On the ApaG protein from Thermaceae, this nanobody covers a patch made mostly of β-strands, along with neighboring loops and a bit of helix. The surface mixes valines and aromatic rings with polar and charged side chains. Every structure and binding outcome here comes from a prediction model, and none has been measured.

The target: MPIRNDIHVKVEVVYAQAHSRPGQHVFVYFITLENQGHETVQLLRREWFIQDGWGGVVHVEGEGVVGEKPILEPGQLYRYNSFCPLAHPPGLMWGFYTFQNMLGALFRVEIPAFALRLPDAHRTLN

The starting nanobody: QVQLVESGGGLVQPGGSLRLSCAASGFFLDLYHMYWVRQAPGKGPEWLSHMTAIEGTTKYTDSVKGRFTISRDNAKNTLYLQMNSLKPDDTAVYYCVADDDLSNGNKYWGQGTQVTVSS

Co-folded model of the target and the binder:
């Protein structure tokens, strides 16, 4: 399955203080997908790798994103968010989306790695 | 253990109102994308409304837009569906559904609550 780079993936991460407790830190990630290509495509699957501060890697995958399989016309954006619970920050997340074009051809788009770090104020308390 | 329990269904006359509740336990409701789904006898599931995680942005299917309102109370960890101007076609079992990006395609479903609209 080929990898393409004309679907741009932007990730923003925030620490969710109100949903976090000792031993379970919650990070909310916001994804923006932009079709910078010239063809209409549909997101079919997502795949995530999550590494915690002790080095363990968890792999998850599934259909769509948050119950949707968005169709992106050229120039169109799609935004969604979800969360990652983490026992041992700092962590790292990365992955892939699988897309399909109008002819049924499948391709993957990389999700750039992003860090799951406690805010500086929390590092001295932990 | 993620659990969702719907309540508030019942028999109501056409034009009436009903408020459904979906009590969540074992997780923070506002971290999940939440849905109301209904299934009438002999029909497939109909996804009525979506509330996004955290921000709480709402969407509705055309058949309920303007009549139904999804809301949540994070302090009570409860999702609601306010249903106004009810019609016989709204008769169904109503479910709340939770989804997130890190599950392997499995959504969490409540047991459902029956709503019957008849004169």
């Amino acid at each position: 399955m080929p990898i393409r780079n004309d679907i741009h993936v932007k990730v923003e991460v925030v620490y969710a203080q109100a949903h976090s407790r000792p031993g379970q830190h919650v990070f909310v990630y916001f994804i923006t997908l932009e079709n910078q290509g010239h063809e209409t495509v549909q997101l079919l699957r997502r795949e995530w790798f999550i590494q915690d501060g002790w080095g363990g890697v968890v792999h998850v995958e599934g259909e769509g994103v948050v119950g949707e399989k968005p169709i992106l016309e050229p120039g169109q954006l799609y935004r969604y968010n979800s969360f990652c619970p983490l026992a041992h920050p700092p962590g790292l997340m990365w992955g892939f989306y699988t897309f399909q074009n109008m002819l049924g051809a499948l391709f993957r788009v990389e999700i750039p790695a992003f860090a799951l770090r406690l805010p500086d104020a929390h590092r001295t308390l932990n | 253990q993620v659990q969702l329990v719907e309540s508030g269904g019942g028999l109501v006359q056409p034009g009436g109102s009903l408020r459904l509740s979906c009590a969540a336990s074992g997780f923070f409701l506002d971290l999940y994308h939440m849905y109301w789904v209904r299934q009438a006898p002999g029909k497939g599931p109909e996804w009525l409304s979506h509330m996004t995680a955290i921000e709480g942005t709402t969407k509705y299917t055309d058949s309920v837009k303007g009549r139904f309102t999804i809301s949540r109370d994070n302090a009570k960890n409860t999702l609601y569906l306010q249903m106004n101007s009810l019609k016989p076609d709204d008769t169904a079992v109503y479910y709340c559904v939770a989804d997130d990006d890190l599950s392997n395609g499995n959504k969490y479903w409540g047991q459902g609550t029956q709503v019957t609209v008849s004169s």

Residues are numbered sequentially along each chain, without an antibody numbering scheme. Each mutant is compared with the parent, the best design so far.

Is predicted binding preserved with D99N+N104P? These CDR3 residues start out hydrogen bonded to the target's backbone, D99 at G67 and N104 at E61. It is preserved and improved, and this mutant becomes the parent. N99 rests against the target's V66, while P104 only grazes V60 and E61. Shedding a negative charge near an acidic stretch of the target may help, as may a proline stiffening the loop, but the two effects can't be separated.

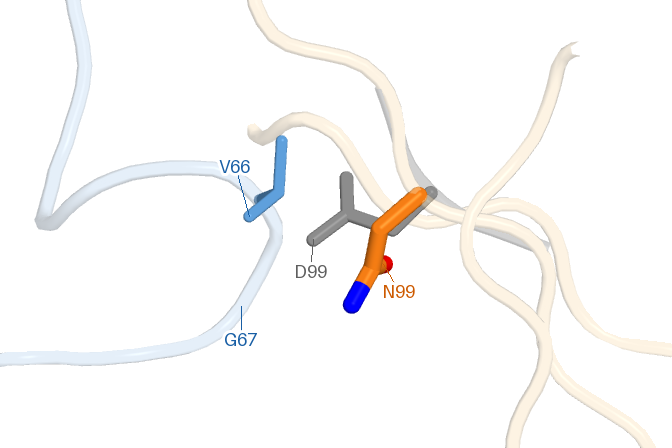
D99N beside the target's V66 and G67, with the old side chain in gray, the new one in orange and target residues in blue. Throughout, dashed lines are the polar contacts of just the one model drawn; some don't hold up in repeat predictions, and the text doesn't count them.

Would we expect L31R+N99I to bind less well? L31, in CDR1, lies against the target's H19, V26 and F83, and N99 against V66. No, better binding is predicted, and both mutations carry forward. The nanobody shifts: R31 hydrogen bonds to the backbone of the target's H19 and keeps F83, while I99 just brushes G67. The binder's H33 gains a hydrogen bond to the target's S82, though F28, D30 and Y32 lose packing. The gain may come from the new pose as a whole.

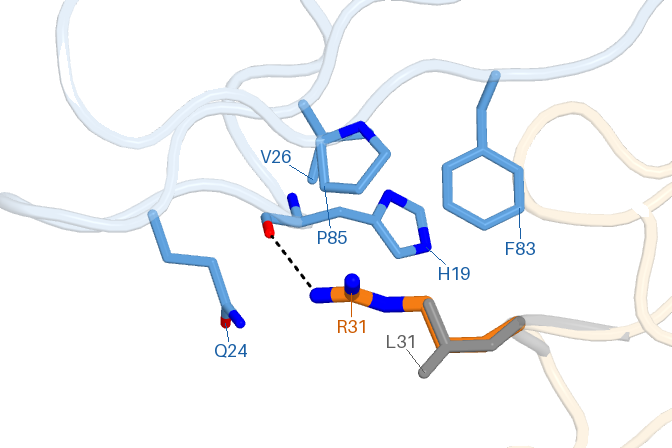
L31R near the target's H19, V26 and F83, with the old binder laid onto the new pose.

Is it true that D100A, at a CDR3 position with no steady target contact, would leave binding unaffected? Yes, the prediction is essentially unchanged, and the parent stays. Alanine makes no steady contact either, which probably explains the indifference.

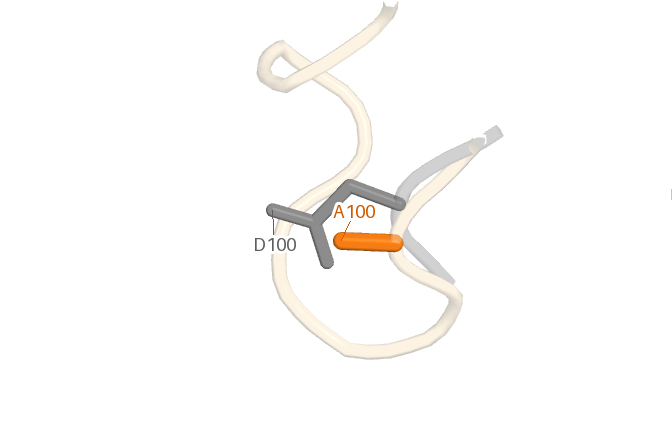
D100A, with no target residue close enough to draw.

Does predicted binding survive T57A+K59A? In CDR2, T57 hydrogen bonds to the target's N81, and K59 to the backbone of R79. It is reduced, so the parent stays. A57 hardly reaches N81, and A59 has no lasting contact. Alanine's side chain can't make hydrogen bonds, so losing one or both is the likely cost.

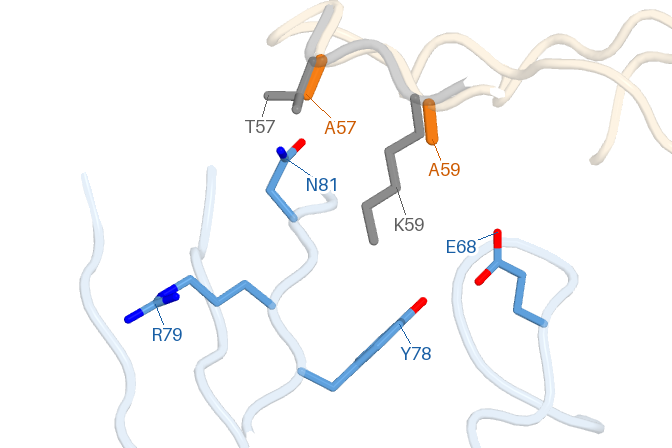
T57A and K59A beside the target's R79 and N81.

Should we anticipate weaker binding from I54L? This CDR2 isoleucine nestles among the target's H19, V26, V28 and F83. Yes, weaker binding is predicted, and isoleucine stays. Leucine keeps H19 and F83 but loses both valines. It is just as large but branches farther from the backbone, which suggests that shape matters in this hydrophobic spot.

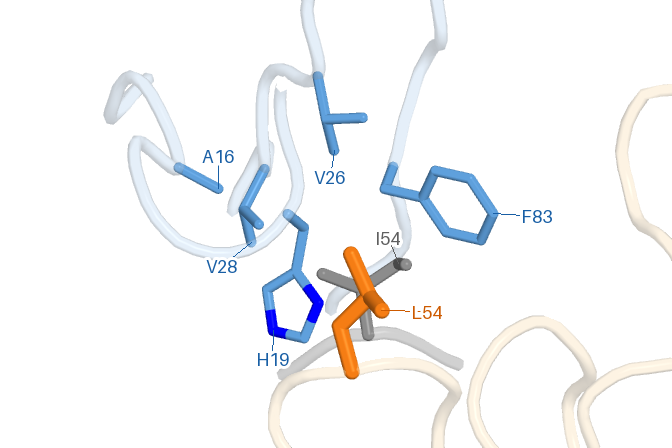
I54L among the target's H19, V26, V28 and F83.

Would R31I+D101K leave binding unaffected? R31 holds the target's H19 backbone and F83. D101, in CDR3, forms a salt bridge and a backbone hydrogen bond with the target's R46, plus a hydrogen bond to S82. No, predicted binding drops sharply, and the mutant is set aside. The model can't place it with confidence. Putting lysine opposite arginine is the obvious suspect, though R31I also removes a hydrogen-bonding side chain.

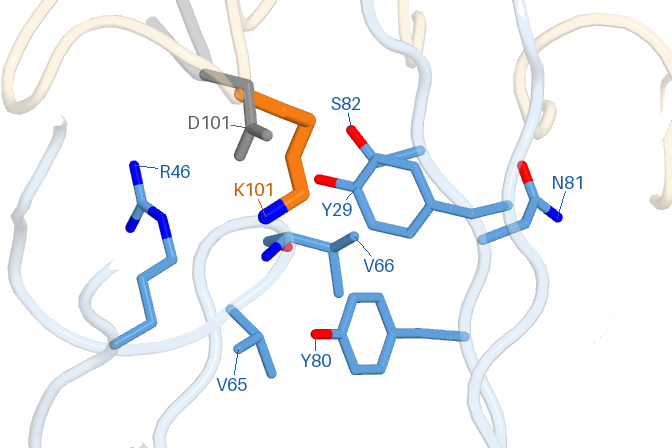
D101K with the target's R46, S82 and their neighbors.

Is binding preserved in the model with H33F+E55D? H33, in CDR1, sits against the target's V66 and S82 and hydrogen bonds to the latter. E55, in CDR2, leans on F30 and N81. No, it is greatly reduced, and the parent stands. No reliable pose emerges. Phenylalanine lacks histidine's hydrogen-bonding nitrogens and aspartate is shorter than glutamate, so either could be responsible.

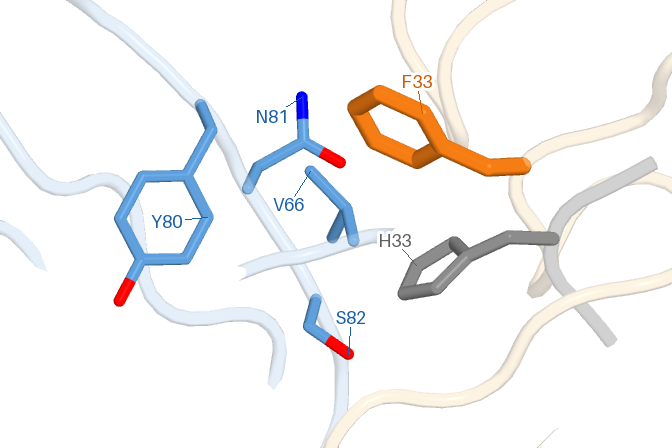
H33F beside the target's V66, N81 and S82.

Would we expect P104E to bind less well, given that the proline rests on the target's R46 and G62? No, the model expects better binding, and this becomes the parent. E104 makes a backbone-to-backbone hydrogen bond with the target's E63. Proline has no amide hydrogen to donate, so the gain may owe more to the backbone than to the charge. The binder's Y35 and H50 also pick up hydrogen bonds to the target's E68.

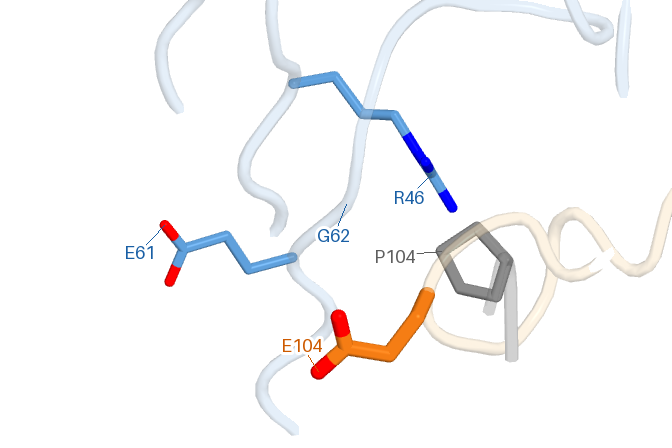
P104E near the target's R46, E61 and G62.

Is it true that H33T+I54L would make no difference? H33 contacts the target's V66 and S82, and I54 the cluster of H19, V26, V28 and F83. No, predicted binding falls steeply, and neither mutation is kept. The pose is too uncertain to read. I54L alone cost less in the previous parent, hinting that threonine is a poor stand-in for histidine.

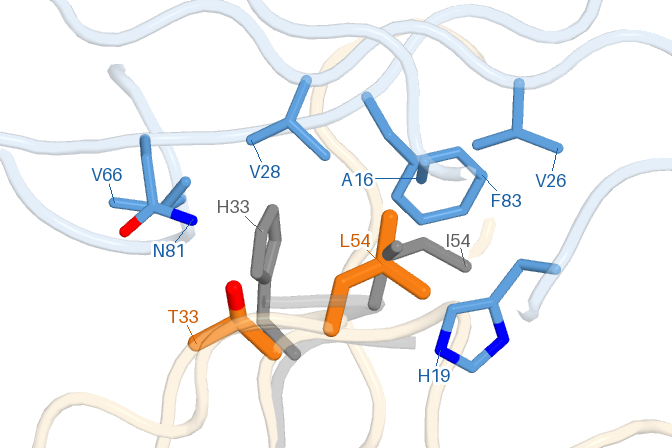
H33T and I54L with the target's H19, V26, V28, V66 and F83.

Does predicted binding hold up with I54W+E104H? I54 fills that same cluster, and E104 pairs with the target's E63 backbone. No, it is far weaker, and the parent stays. W54 touches the target's A16, H19 and V28 but misses V26 and F83, and H104 only skims H59 and V60. The binder's H33 also loses the target's S82. Tryptophan may be too bulky, although both ends of the interface change at once.

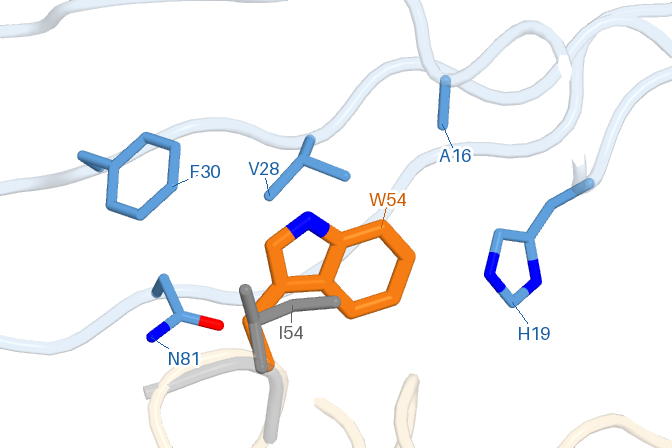
I54W near the target's A16, H19 and V28, with the old binder laid onto the new pose.

Should I54L alone bind less well in the current parent, where isoleucine still touches the target's H19, V26, V28 and F83? Yes, weaker binding is again anticipated, and I54 remains. Leucine loses the same two valines, strengthening the case for shape.

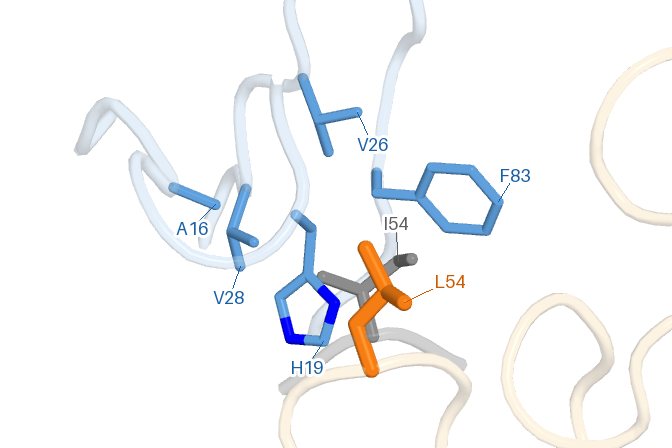
I54L in the current parent, among the target's H19, V26, V28 and F83.

Would I54L+S103E leave binding untouched? Alongside I54's hydrophobic contacts, this involves CDR3's S103, whose backbone hydrogen bonds to the target's R46. No, the model predicts a large drop, and the parent stays. L54 again keeps only H19 and F83, while E103 retains the backbone bond. The drop exceeds that of I54L alone, so glutamate appears to add a penalty, which the contacts don't explain.

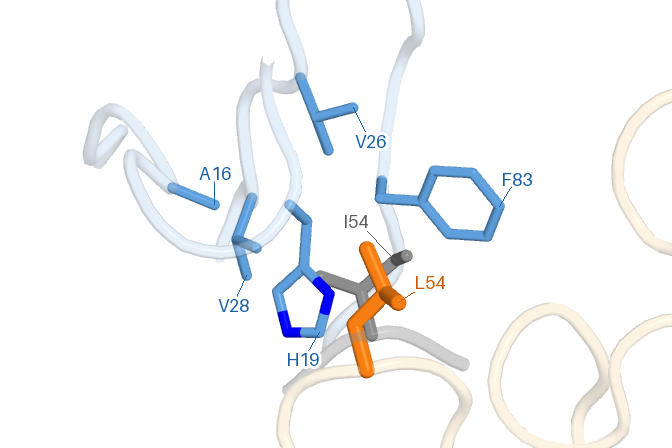
I54L from the double mutant, beside the target's H19, V26, V28 and F83.

Is predicted binding preserved when I54P replaces the isoleucine lying on the target's two valines, H19 and F83? No, it is much reduced, and proline is not adopted. The model settles on no trustworthy pose. Proline probably both underfills the site and distorts CDR2.

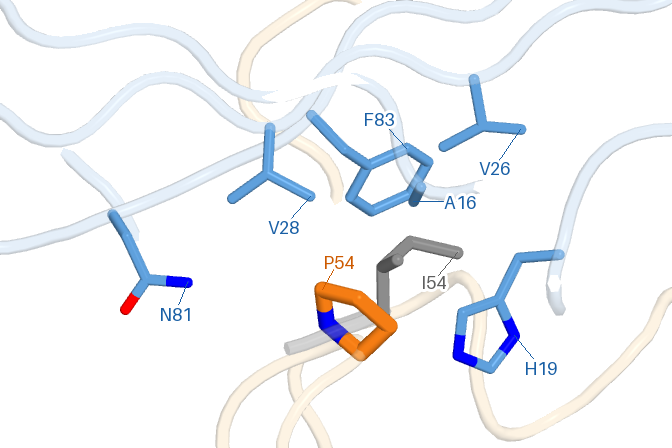
I54P with the target's H19, V26, V28 and F83.

Would we anticipate weaker binding from Y35I+L102R? Y35, in CDR1, hydrogen bonds to the target's E68 and V66 backbone, while L102, in CDR3, covers F83 and P85. Yes, far weaker binding is predicted, so the parent stands. The pose shifts, I35 has no steady partner, and R102 keeps only F83. Both the missing hydroxyl and a charge on a nonpolar surface could contribute.

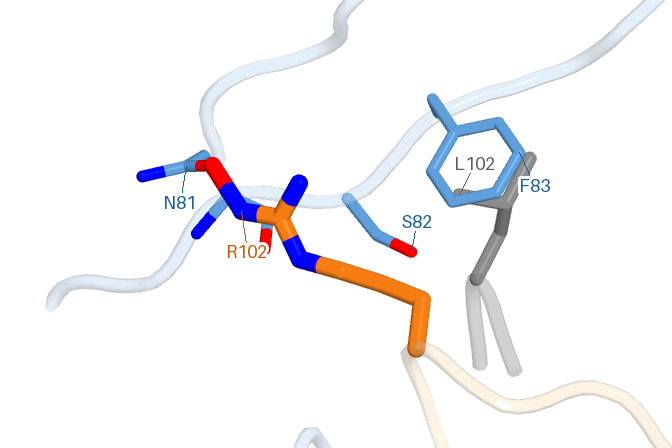
L102R near the target's N81, S82 and F83, with the old binder laid onto the new pose.

Is it true that T52G+E104K would leave binding unaffected? T52, in CDR2, touches and hydrogen bonds to the target's N81, and E104 pairs with the E63 backbone. Yes, predicted binding is about the same, and the parent stays. G52 loses its contact, but K104 keeps the backbone bond despite the reversed charge. That fits a backbone role for position 104 and a dispensable T52, though the mutations could offset each other.

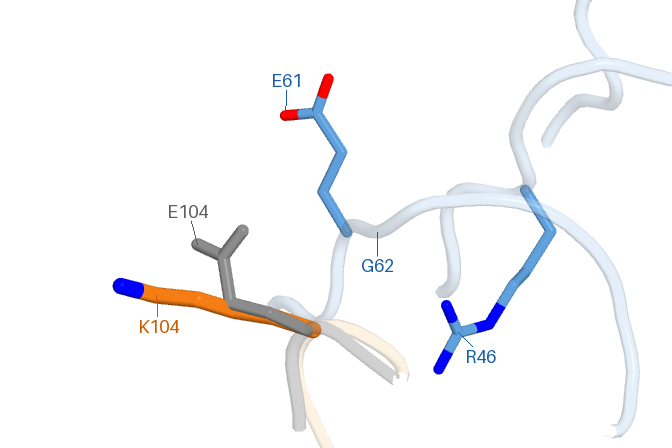
E104K near the target's R46, E61 and G62.

Is binding preserved in the model with T52Q+T57H, which replaces two threonines hydrogen bonded to the target's N81? No, it is sharply reduced, and both threonines stay. Q52 only grazes the target's R79 and N81, H57 makes no steady contact, and the binder's H33 loses the target's S82. Since glycine at 52 seemed tolerable, added bulk or the loss of T57 is the likelier cause.

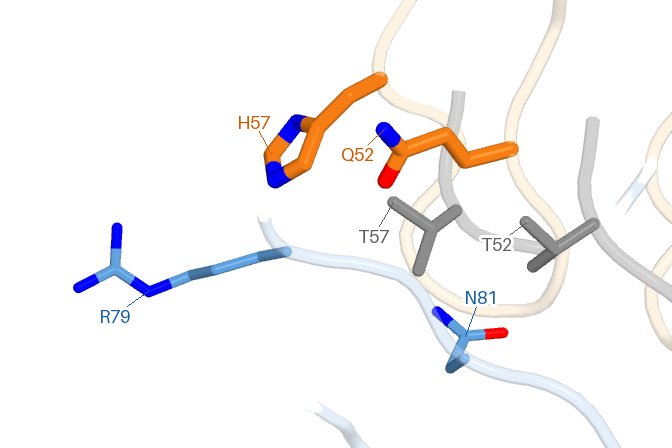
T52Q and T57H beside the target's R79 and N81.

Would we expect R31Y+H33L to bind less well? R31 contacts the target's H19 and F83, and H33 its V66 and S82. Yes, much weaker binding is expected, and the parent is kept. The model finds no convincing pose. Leucine can't reproduce the bond to S82, but tyrosine at 31 may share the blame.

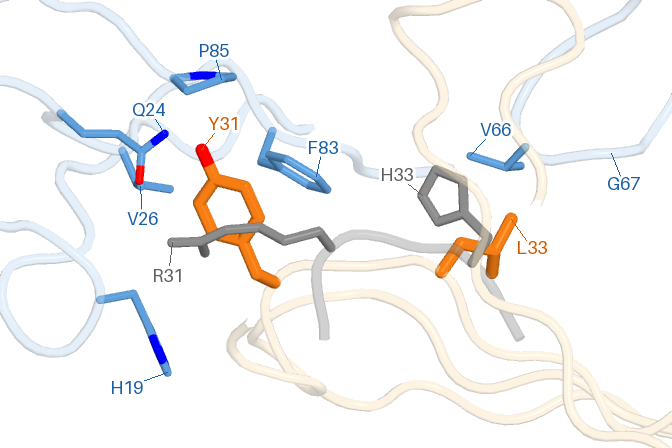
R31Y and H33L with the target's H19, V66, F83 and their neighbors.

The best design overall is the P104E mutant, which differs from the start by L31R+D99I+N104E. It has a confidently modelled interface and is predicted to bind far better than the starting nanobody.

Its sequence: QVQLVESGGGLVQPGGSLRLSCAASGFFLDRYHMYWVRQAPGKGPEWLSHMTAIEGTTKYTDSVKGRFTISRDNAKNTLYLQMNSLKPDDTAVYYCVAIDDLSEGNKYWGQGTQVTVSS

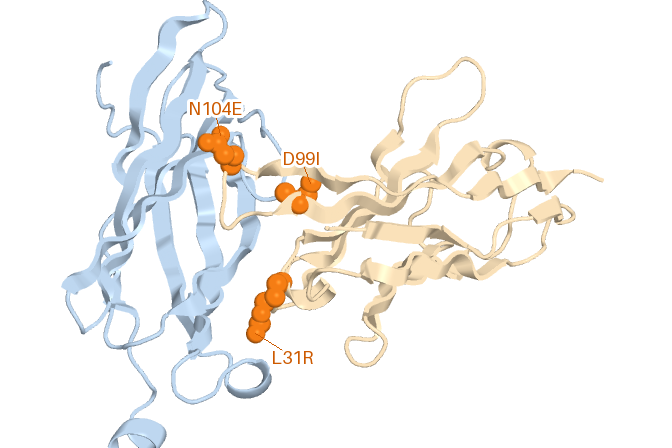
The final complex, with the target in pale blue, the binder in pale orange and side chains that differ from the start as orange spheres.

So what does this target want? The predictions favor hydrophobic packing surrounded by well-placed hydrogen bonds. The clearest preference is for isoleucine at binder position 54, covering the target's H19, V26, V28 and F83. Leucine and proline both fare worse on their own, as does a pair containing tryptophan. At 104, the model favors a backbone able to pair with the target's E63, which argues against proline but seems to allow either charge.

The other preferences rest on paired mutations and are less certain. On the target's F83, they point to a nonpolar L102 and a long R31 that also reaches the H19 backbone. They favor an acidic D101 facing the target's R46, H33 bonding to S82, and Y35 bonding to E68 and the V66 backbone. A small polar T57 suits the target's N81, with K59 reaching the R79 backbone, while positions 99 and 100 need no acid. The predictions discourage replacing H33, putting a positive charge at 101 or 102, placing glutamate at 103, and crowding the target's N81 with larger side chains.